Student: The target is a tRNA-specific adenosine deaminase from Lactobacillales: MVQFTAAEKEQYMREALFEAQSAAQIGEVPIGAVVVRQGEIIGRGHNIREHTQDATTHAEILAIQEACLNLKSWRLEDAALFVTLEPCPMCSGAIINSRIAAVYYGATDPKAGTAGTFMNLLTDTRFNHQATVESGVLADQAQAQLRKFFRGIRAQRKAAKQATREKLAKDDVKD

The starting nanobody, numbered sequentially along its chain, is: QVQLQESGGGLVQAGGSLRLSCAASGNISSIFSMGWYRQAPGKEREFVAAIYIDGIIVYADSVKGRFTISRDNAKNTVYLQMNSLKPEDTAVYYCASSSFRYWGQGTQVTVSS

This is the structural model for those sequences.
Amino acid sequence: MVQFTAAEKEQYMREALFEAQSAAQIGEVPIGAVVVRQGEIIGRGHNIREHTQDATTHAEILAIQEACLNLKSWRLEDAALFVTLEPCPMCSGAIINSRIAAVYYGATDPKAGTAGTFMNLLTDTRFNHQATVESGVLADQAQAQLRKFFRGIRAQRKAAKQATREKLAKDDVKD
Amino acid sequence: QVQLQESGGGLVQAGGSLRLSCAASGNISSIFSMGWYRQAPGKEREFVAAIYIDGIIVYADSVKGRFTISRDNAKNTVYLQMNSLKPEDTAVYYCASSSFRYWGQGTQVTVSS
Repeated sequence: MVQFTAAEKEQYMREALFEAQSAAQIGEVPIGAVVVRQGEIIGRGHNIREHTQDATTHAEILAIQEACLNLKSWRLEDAALFVTLEPCPMCSGAIINSRIAAVYYGATDPKAGTAGTFMNLLTDTRFNHQATVESGVLADQAQAQLRKFFRGIRAQRKAAKQATREKLAKDDVKD
Repeated sequence: QVQLQESGGGLVQAGGSLRLSCAASGNISSIFSMGWYRQAPGKEREFVAAIYIDGIIVYADSVKGRFTISRDNAKNTVYLQMNSLKPEDTAVYYCASSSFRYWGQGTQVTVSS
């Protein structure tokens, strides 16, 4: 049975938030994840989908892949996943397939969430494995990080649009 | 227990080059994902470059075209070749293995104008 104190949950979610910030620093949506087993982080990941142009390079997938490589096993039965944003259908499937025992997430995902929003794939008893799920771990920080990122993207788009308009206005002089 | 050891830092003139090394030792079979971060005085630690487990390499925008990350799996070592160095590259450079919660001690890079 995988159990954490409130302080431990916050500790590991801060590690996932660090991974999310690394994604933001390279222009990726700030989603981060860690896989924890026996008090140790054995896998880390953050979103790199824009850099890879691979729809599957989500934080959770990379963290699970690394954890499996570290343990030399596809089974993560004694592990917990901490992720800053609610898992999507793909990542919920990866969690089930890897036998992860517990999932802790920060912010809900109104567009793709399948660990409590649209449905809960992780607790559906029709599958051959279930994980426990806890939402809301440092949710305000996870939400703030996402909002800050998208605010920055909108500002960059506005500045680029204005620069293009100014260049086009300058180029119109010759006729 | 995994230990990370950075080396290769130092003082260099603007426009110069340095090569950082990060050797992983201890109870490991291979390097899966490895990254470089840096921290200037009074600033937050920032991402520089990483090699991911699928072999994808990513750079921060501020270093693209100037820095090159590479890996020697036989030596469990990751390198950061830093060319065309600028004073704003001055920082302590840290490597980290994502499989382990360890940072190296850091290596100082100082770029004088």

Where do they meet?

Tutor: On a largely helical surface of the target. Binder F32 and I53 rest against target E66 and L69, with F32 also reaching N70. Binder Y52 lies against H46 and I48 and hydrogen-bonds to H46, while binder F47, I56 and V58 meet I26, T52 and H51 respectively. All structures and outcomes here are computed, not measured. Each candidate is compared with the best design so far, the reference.

Student: Is Y52S+S98K better, worse or a tie?

Tutor: Worse, as predicted, with no reliable pose. Serine cannot cover target H46 and I48 as the CDR2 tyrosine does. Lysine also adds charge in CDR3, where S98 grazes target R44 and E66, so either edit could be responsible.

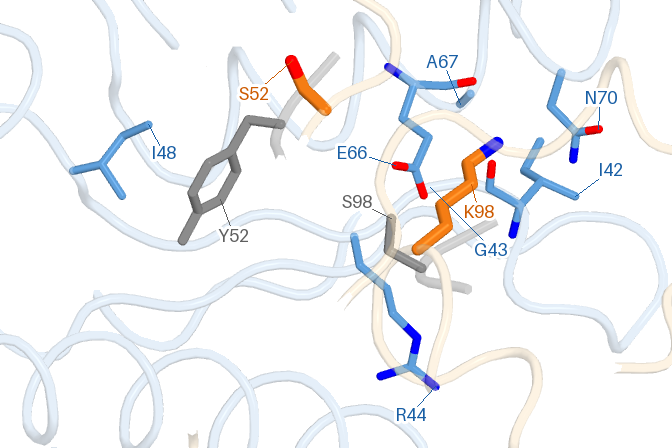
Y52S+S98K overlaid on the reference pose near target R44, I48 and E66, with old side chains gray, new ones orange and target residues blue. Dashes in these pictures mark polar contacts in a single prediction; the text counts only contacts that most of the models share.

Student: What does S29H+S99R do to target engagement?

Tutor: It probably weakens it. Neither serine, in CDR1 or CDR3, has a stable target contact, yet the candidate's placement becomes uncertain. The contacts don't explain why.

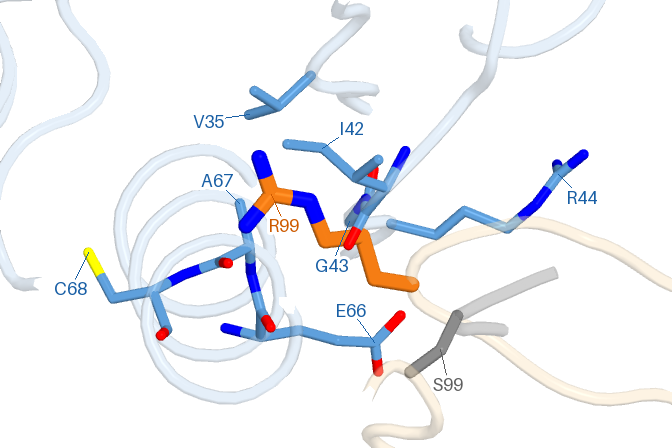
S99R overlaid on the reference pose near target I42, R44 and E66.

Student: Does Y59W+S99K make the binder less sticky?

Tutor: Yes, it is predicted to be less sticky, and no clear pose emerges. CDR2's Y59 has no contact to lose. A long positive side chain at binder 99 might sit poorly near target R44, but neither candidate tests that alone.

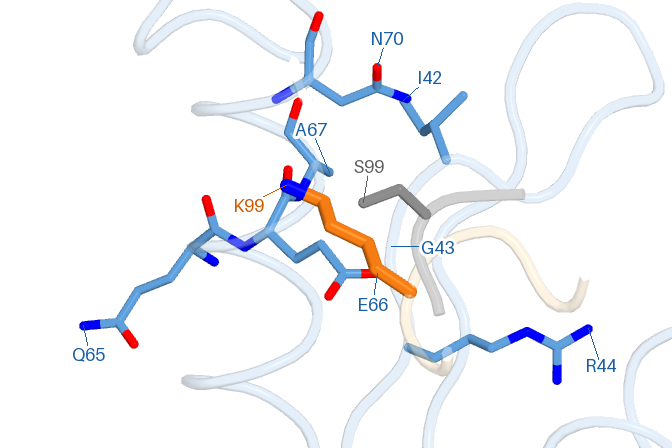
S99K overlaid on the reference pose near target R44, E66 and N70.

Student: Does S98I+S99I bind more tightly than the reference?

Tutor: No, less tightly in the model, without a dependable pose. Two small hydroxyl side chains become branched hydrocarbons, which may suit the charged surface around target R44 and E66 poorly.

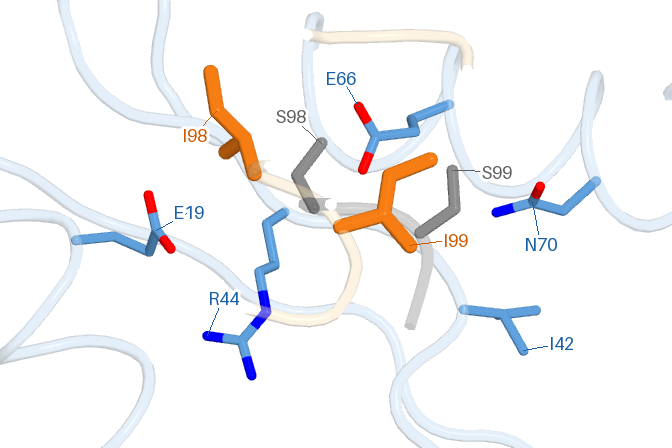
S98I+S99I near target I42, R44 and E66.

Student: Would you estimate that F32D+Y52L strengthens, weakens or preserves binding?

Tutor: Weakens, by this estimate, and the pose is unresolved. Both aromatic contacts are replaced at once. Aspartate brings negative charge toward target E66 and covers L69 poorly, while leucine cannot hydrogen-bond to H46.

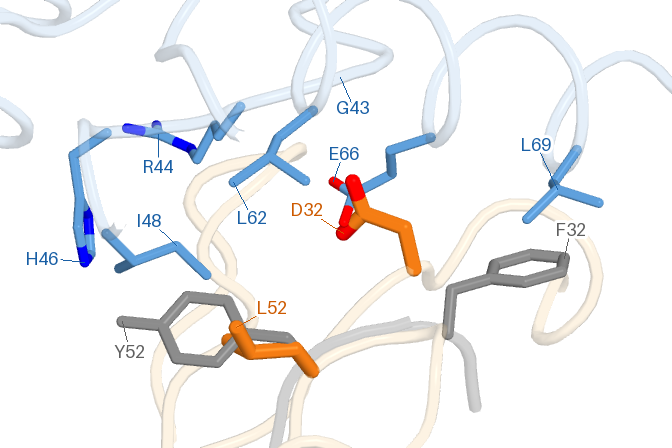
F32D+Y52L overlaid on the reference pose near target H46, I48, E66 and L69.

Student: How would you tag Y52W+I56R?

Tutor: Worse, by prediction, with no trustworthy placement. Tryptophan enlarges the ring beside target H46 and I48, and arginine replaces a compact hydrophobic contact with T52. Their effects cannot be separated.

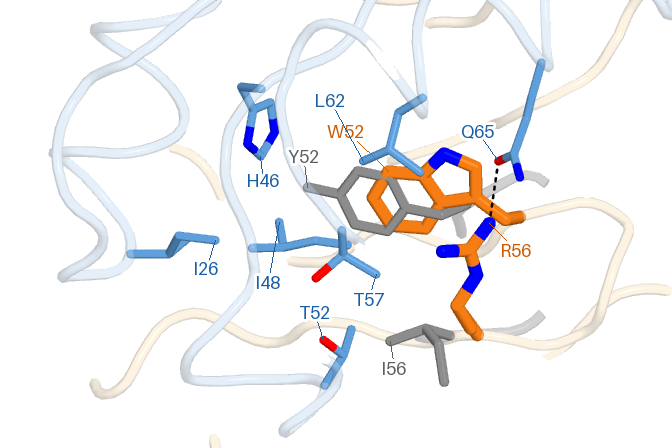
Y52W+I56R near target H46, I48 and T52.

Student: What follows for engagement from S33D+Y52F?

Tutor: Probably weaker engagement, and the model settles on no pose. Phenylalanine keeps the ring but cannot form a side-chain hydrogen bond with target H46. Aspartate also adds charge at CDR1's previously uninvolved position 33, so the missing hydroxyl need not be the cause.

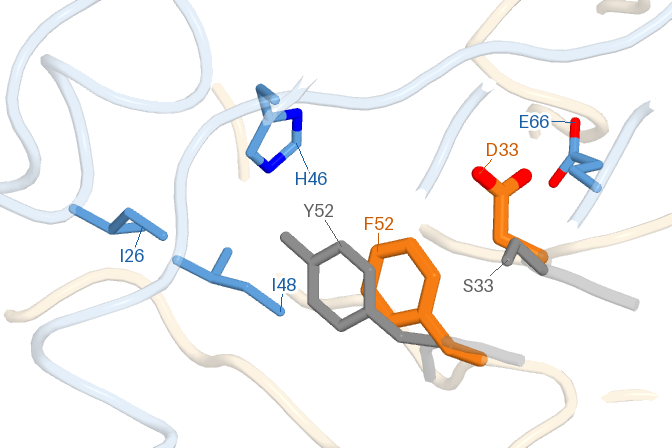
S33D+Y52F overlaid on the reference pose near target H46, I48 and E66.

Student: Is the binder less sticky with S33N+Y52Q?

Tutor: Yes, it is expected to be, and its position is uncertain. Glutamine can hydrogen-bond but offers no broad ring to target H46 and I48. Binder S33 has no contact to lose, leaving asparagine's role unclear.

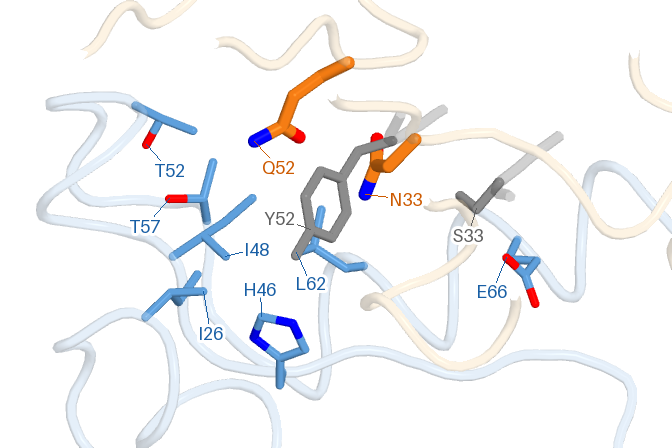
S33N+Y52Q near target H46, I48 and L62.

Student: Does S33N+R101T hold the target more tightly?

Tutor: No, the prediction is less tightly, again without a firm pose. CDR3's R101 only brushes target I41 and R44. Removing a positive charge beside R44 might seem helpful, so the contacts offer little explanation.

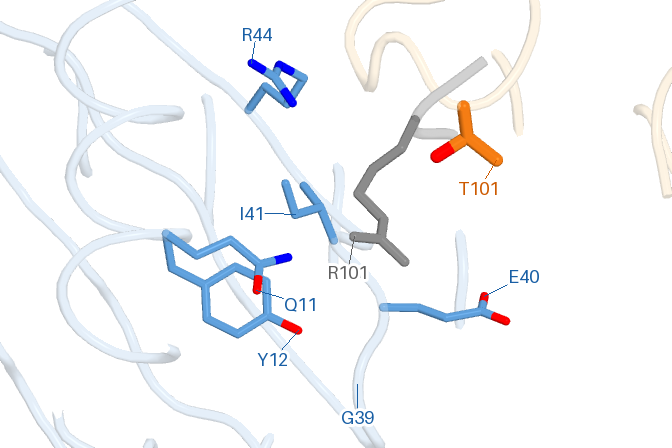
R101T near target E40, I41 and R44.

Student: What is your estimate for S33R+F100G?

Tutor: It strengthens binding greatly, by this estimate, and becomes the reference. Neither old residue has a steady contact. Now binder R33 forms a salt bridge with target E19, and G100 lightly touches I41 and R44.

The pose shifts too. Binder F32 gains target L62 and Q65 but leaves N70, F47 gains S22, and Y52 loses its hydrogen bond to H46. The salt bridge plausibly anchors the binder, while glycine may let CDR3 settle closer, but neither edit is tested alone.

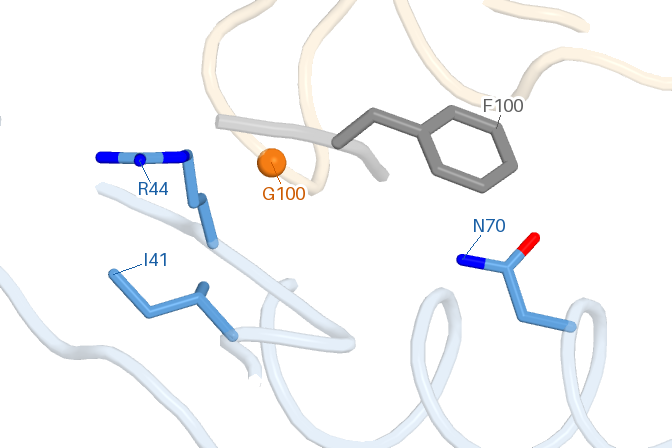
F100G near target I41, R44 and N70.

Student: Better, worse or a tie for Y52W+S99D?

Tutor: Predicted worse. In this reference, binder S99 sits against target I42 and E66 and hydrogen-bonds to E66 and N70. Aspartate loses those bonds and only skims I41, E66 and N70, perhaps repelled by E66. Binder W52 adds H46 to the existing I48 contact, but the pair still falls short.

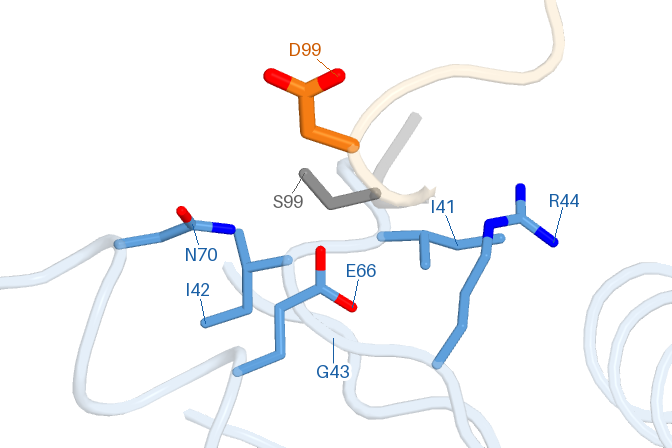
S99D near target I42, E66 and N70.

Student: How does R33Q+V58W affect engagement?

Tutor: Probably much weaker engagement, with no convincing pose. Neutral glutamine cannot keep the salt bridge to target E19. Tryptophan may also crowd the spot where CDR2's V58 nestles against target I26 and H51.

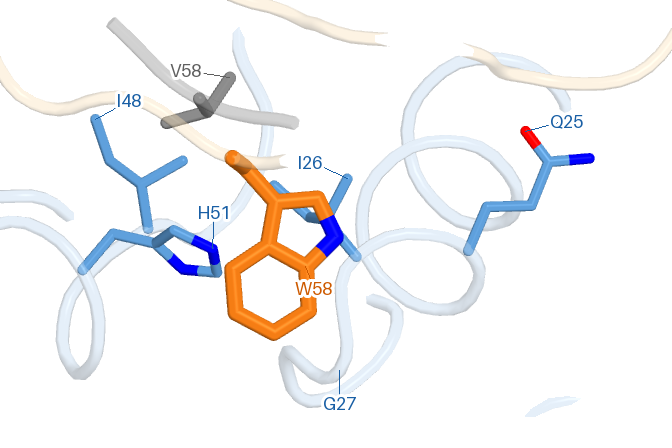
V58W near target I26, I48 and H51.

Student: Does M34L+I57R make the binder less sticky?

Tutor: No, it is predicted to be stickier, and this becomes the reference, keeping S33R+F100G. Neither position, in CDR1 or CDR2, steadily touches the target before or after. An indirect effect on the loops is possible, but the contacts don't account for the gain.

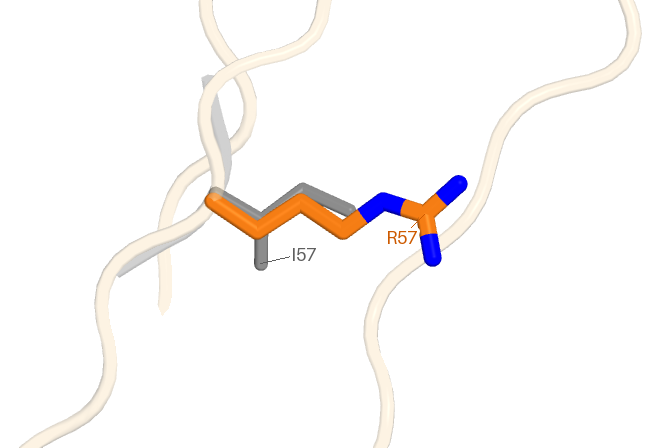
I57R, with no target residue close enough to be drawn.

Student: Does F32M+I56L bind more tightly than that reference?

Tutor: No, far less tightly in the model. Binder F32 spans target L62, Q65, E66 and L69, whereas methionine keeps only E66 and L69. Leucine at 56 trades T52 for H51. Binder D61 also loses its backbone hydrogen bond with Q25, and R101 leaves R44. A flexible chain may cover this helix less well than a flat ring.

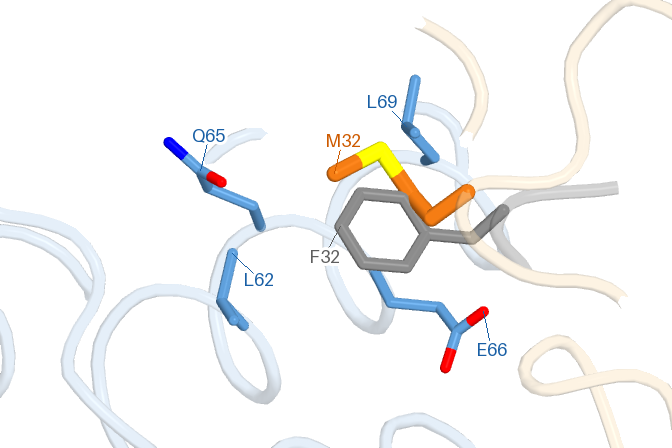
F32M near target L62, Q65, E66 and L69.

Student: Does R33S+V58I strengthen, weaken or preserve binding?

Tutor: It weakens it greatly, by this estimate, leaving no reliable pose. Restoring serine removes the salt bridge to target E19, and isoleucine adds a little bulk against I26 and H51. Two large losses now point toward binder R33, although both candidates also change V58.

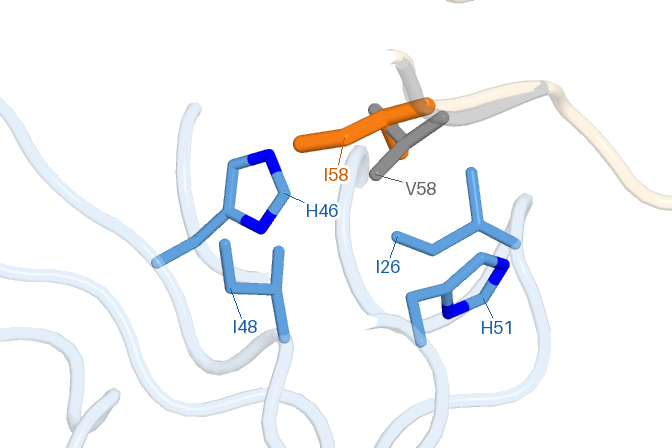
V58I overlaid on the reference pose near target I26, I48 and H51.

Student: Which tag does F32M+Y59V get?

Tutor: Far worse, by prediction. Methionine keeps target Q65, E66 and L69 but loses L62. Binder Y59 grazes I26 and H51, and valine only I26, while binder I56 leaves T52. New hydrogen bonds, from binder R33 and Y52 to H46 and from Y37 to S22, don't compensate. Both F32M candidates lose L62, suggesting that the ring's reach matters, though each carries another edit.

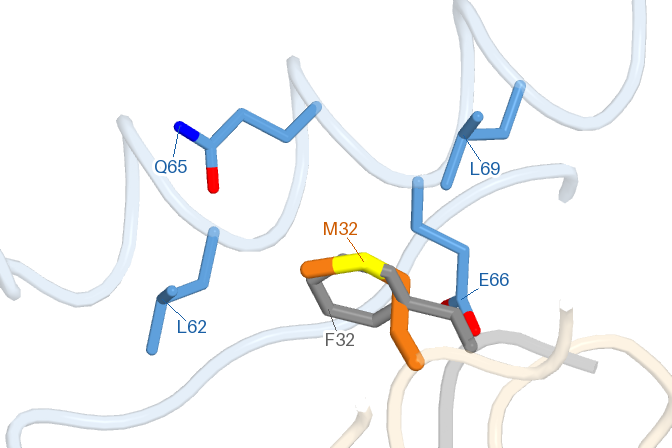
F32M beside target L62, Q65, E66 and L69.

Student: Which design comes out best overall?

Tutor: The one carrying S33R+M34L+I57R+F100G, predicted to bind far better than the start, with a confidently modelled interface: QVQLQESGGGLVQAGGSLRLSCAASGNISSIFRLGWYRQAPGKEREFVAAIYIDGIRVYADSVKGRFTISRDNAKNTVYLQMNSLKPEDTAVYYCASSSGRYWGQGTQVTVSS

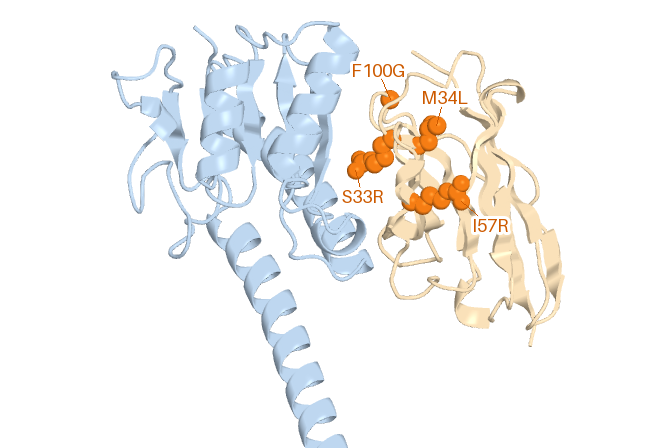
The final complex, with the target pale blue, the binder pale orange and side chains that differ from the start as orange spheres.

Student: So what does this target want from a binder?

Tutor: The predictions favor arginine at binder 33 to pair with target E19, and phenylalanine at 32 lying across L62, Q65, E66 and L69. In CDR2, they favor tyrosine at 52 against I48 and compact hydrophobic residues at 56 and 58 against T52, I26 and H51. The framework contributes too: binder Y37 meets F18, F47 covers S22 and I26, and the backbones of F47 and D61 hydrogen-bond to Q25.

In CDR3, they favor small residues: serines at 98 and 99, which hydrogen-bond to target E66 and, for S98, to R44, followed by glycine at 100. Binder L34 and R57 belong to the best design without a clear interface role.

They argue against removing the charge at binder 33, replacing the ring at 32 or the tyrosine at 52, enlarging 58, or putting charged or bulky side chains at 98 and 99. Because every edit comes paired with another, each single-position preference remains an inference.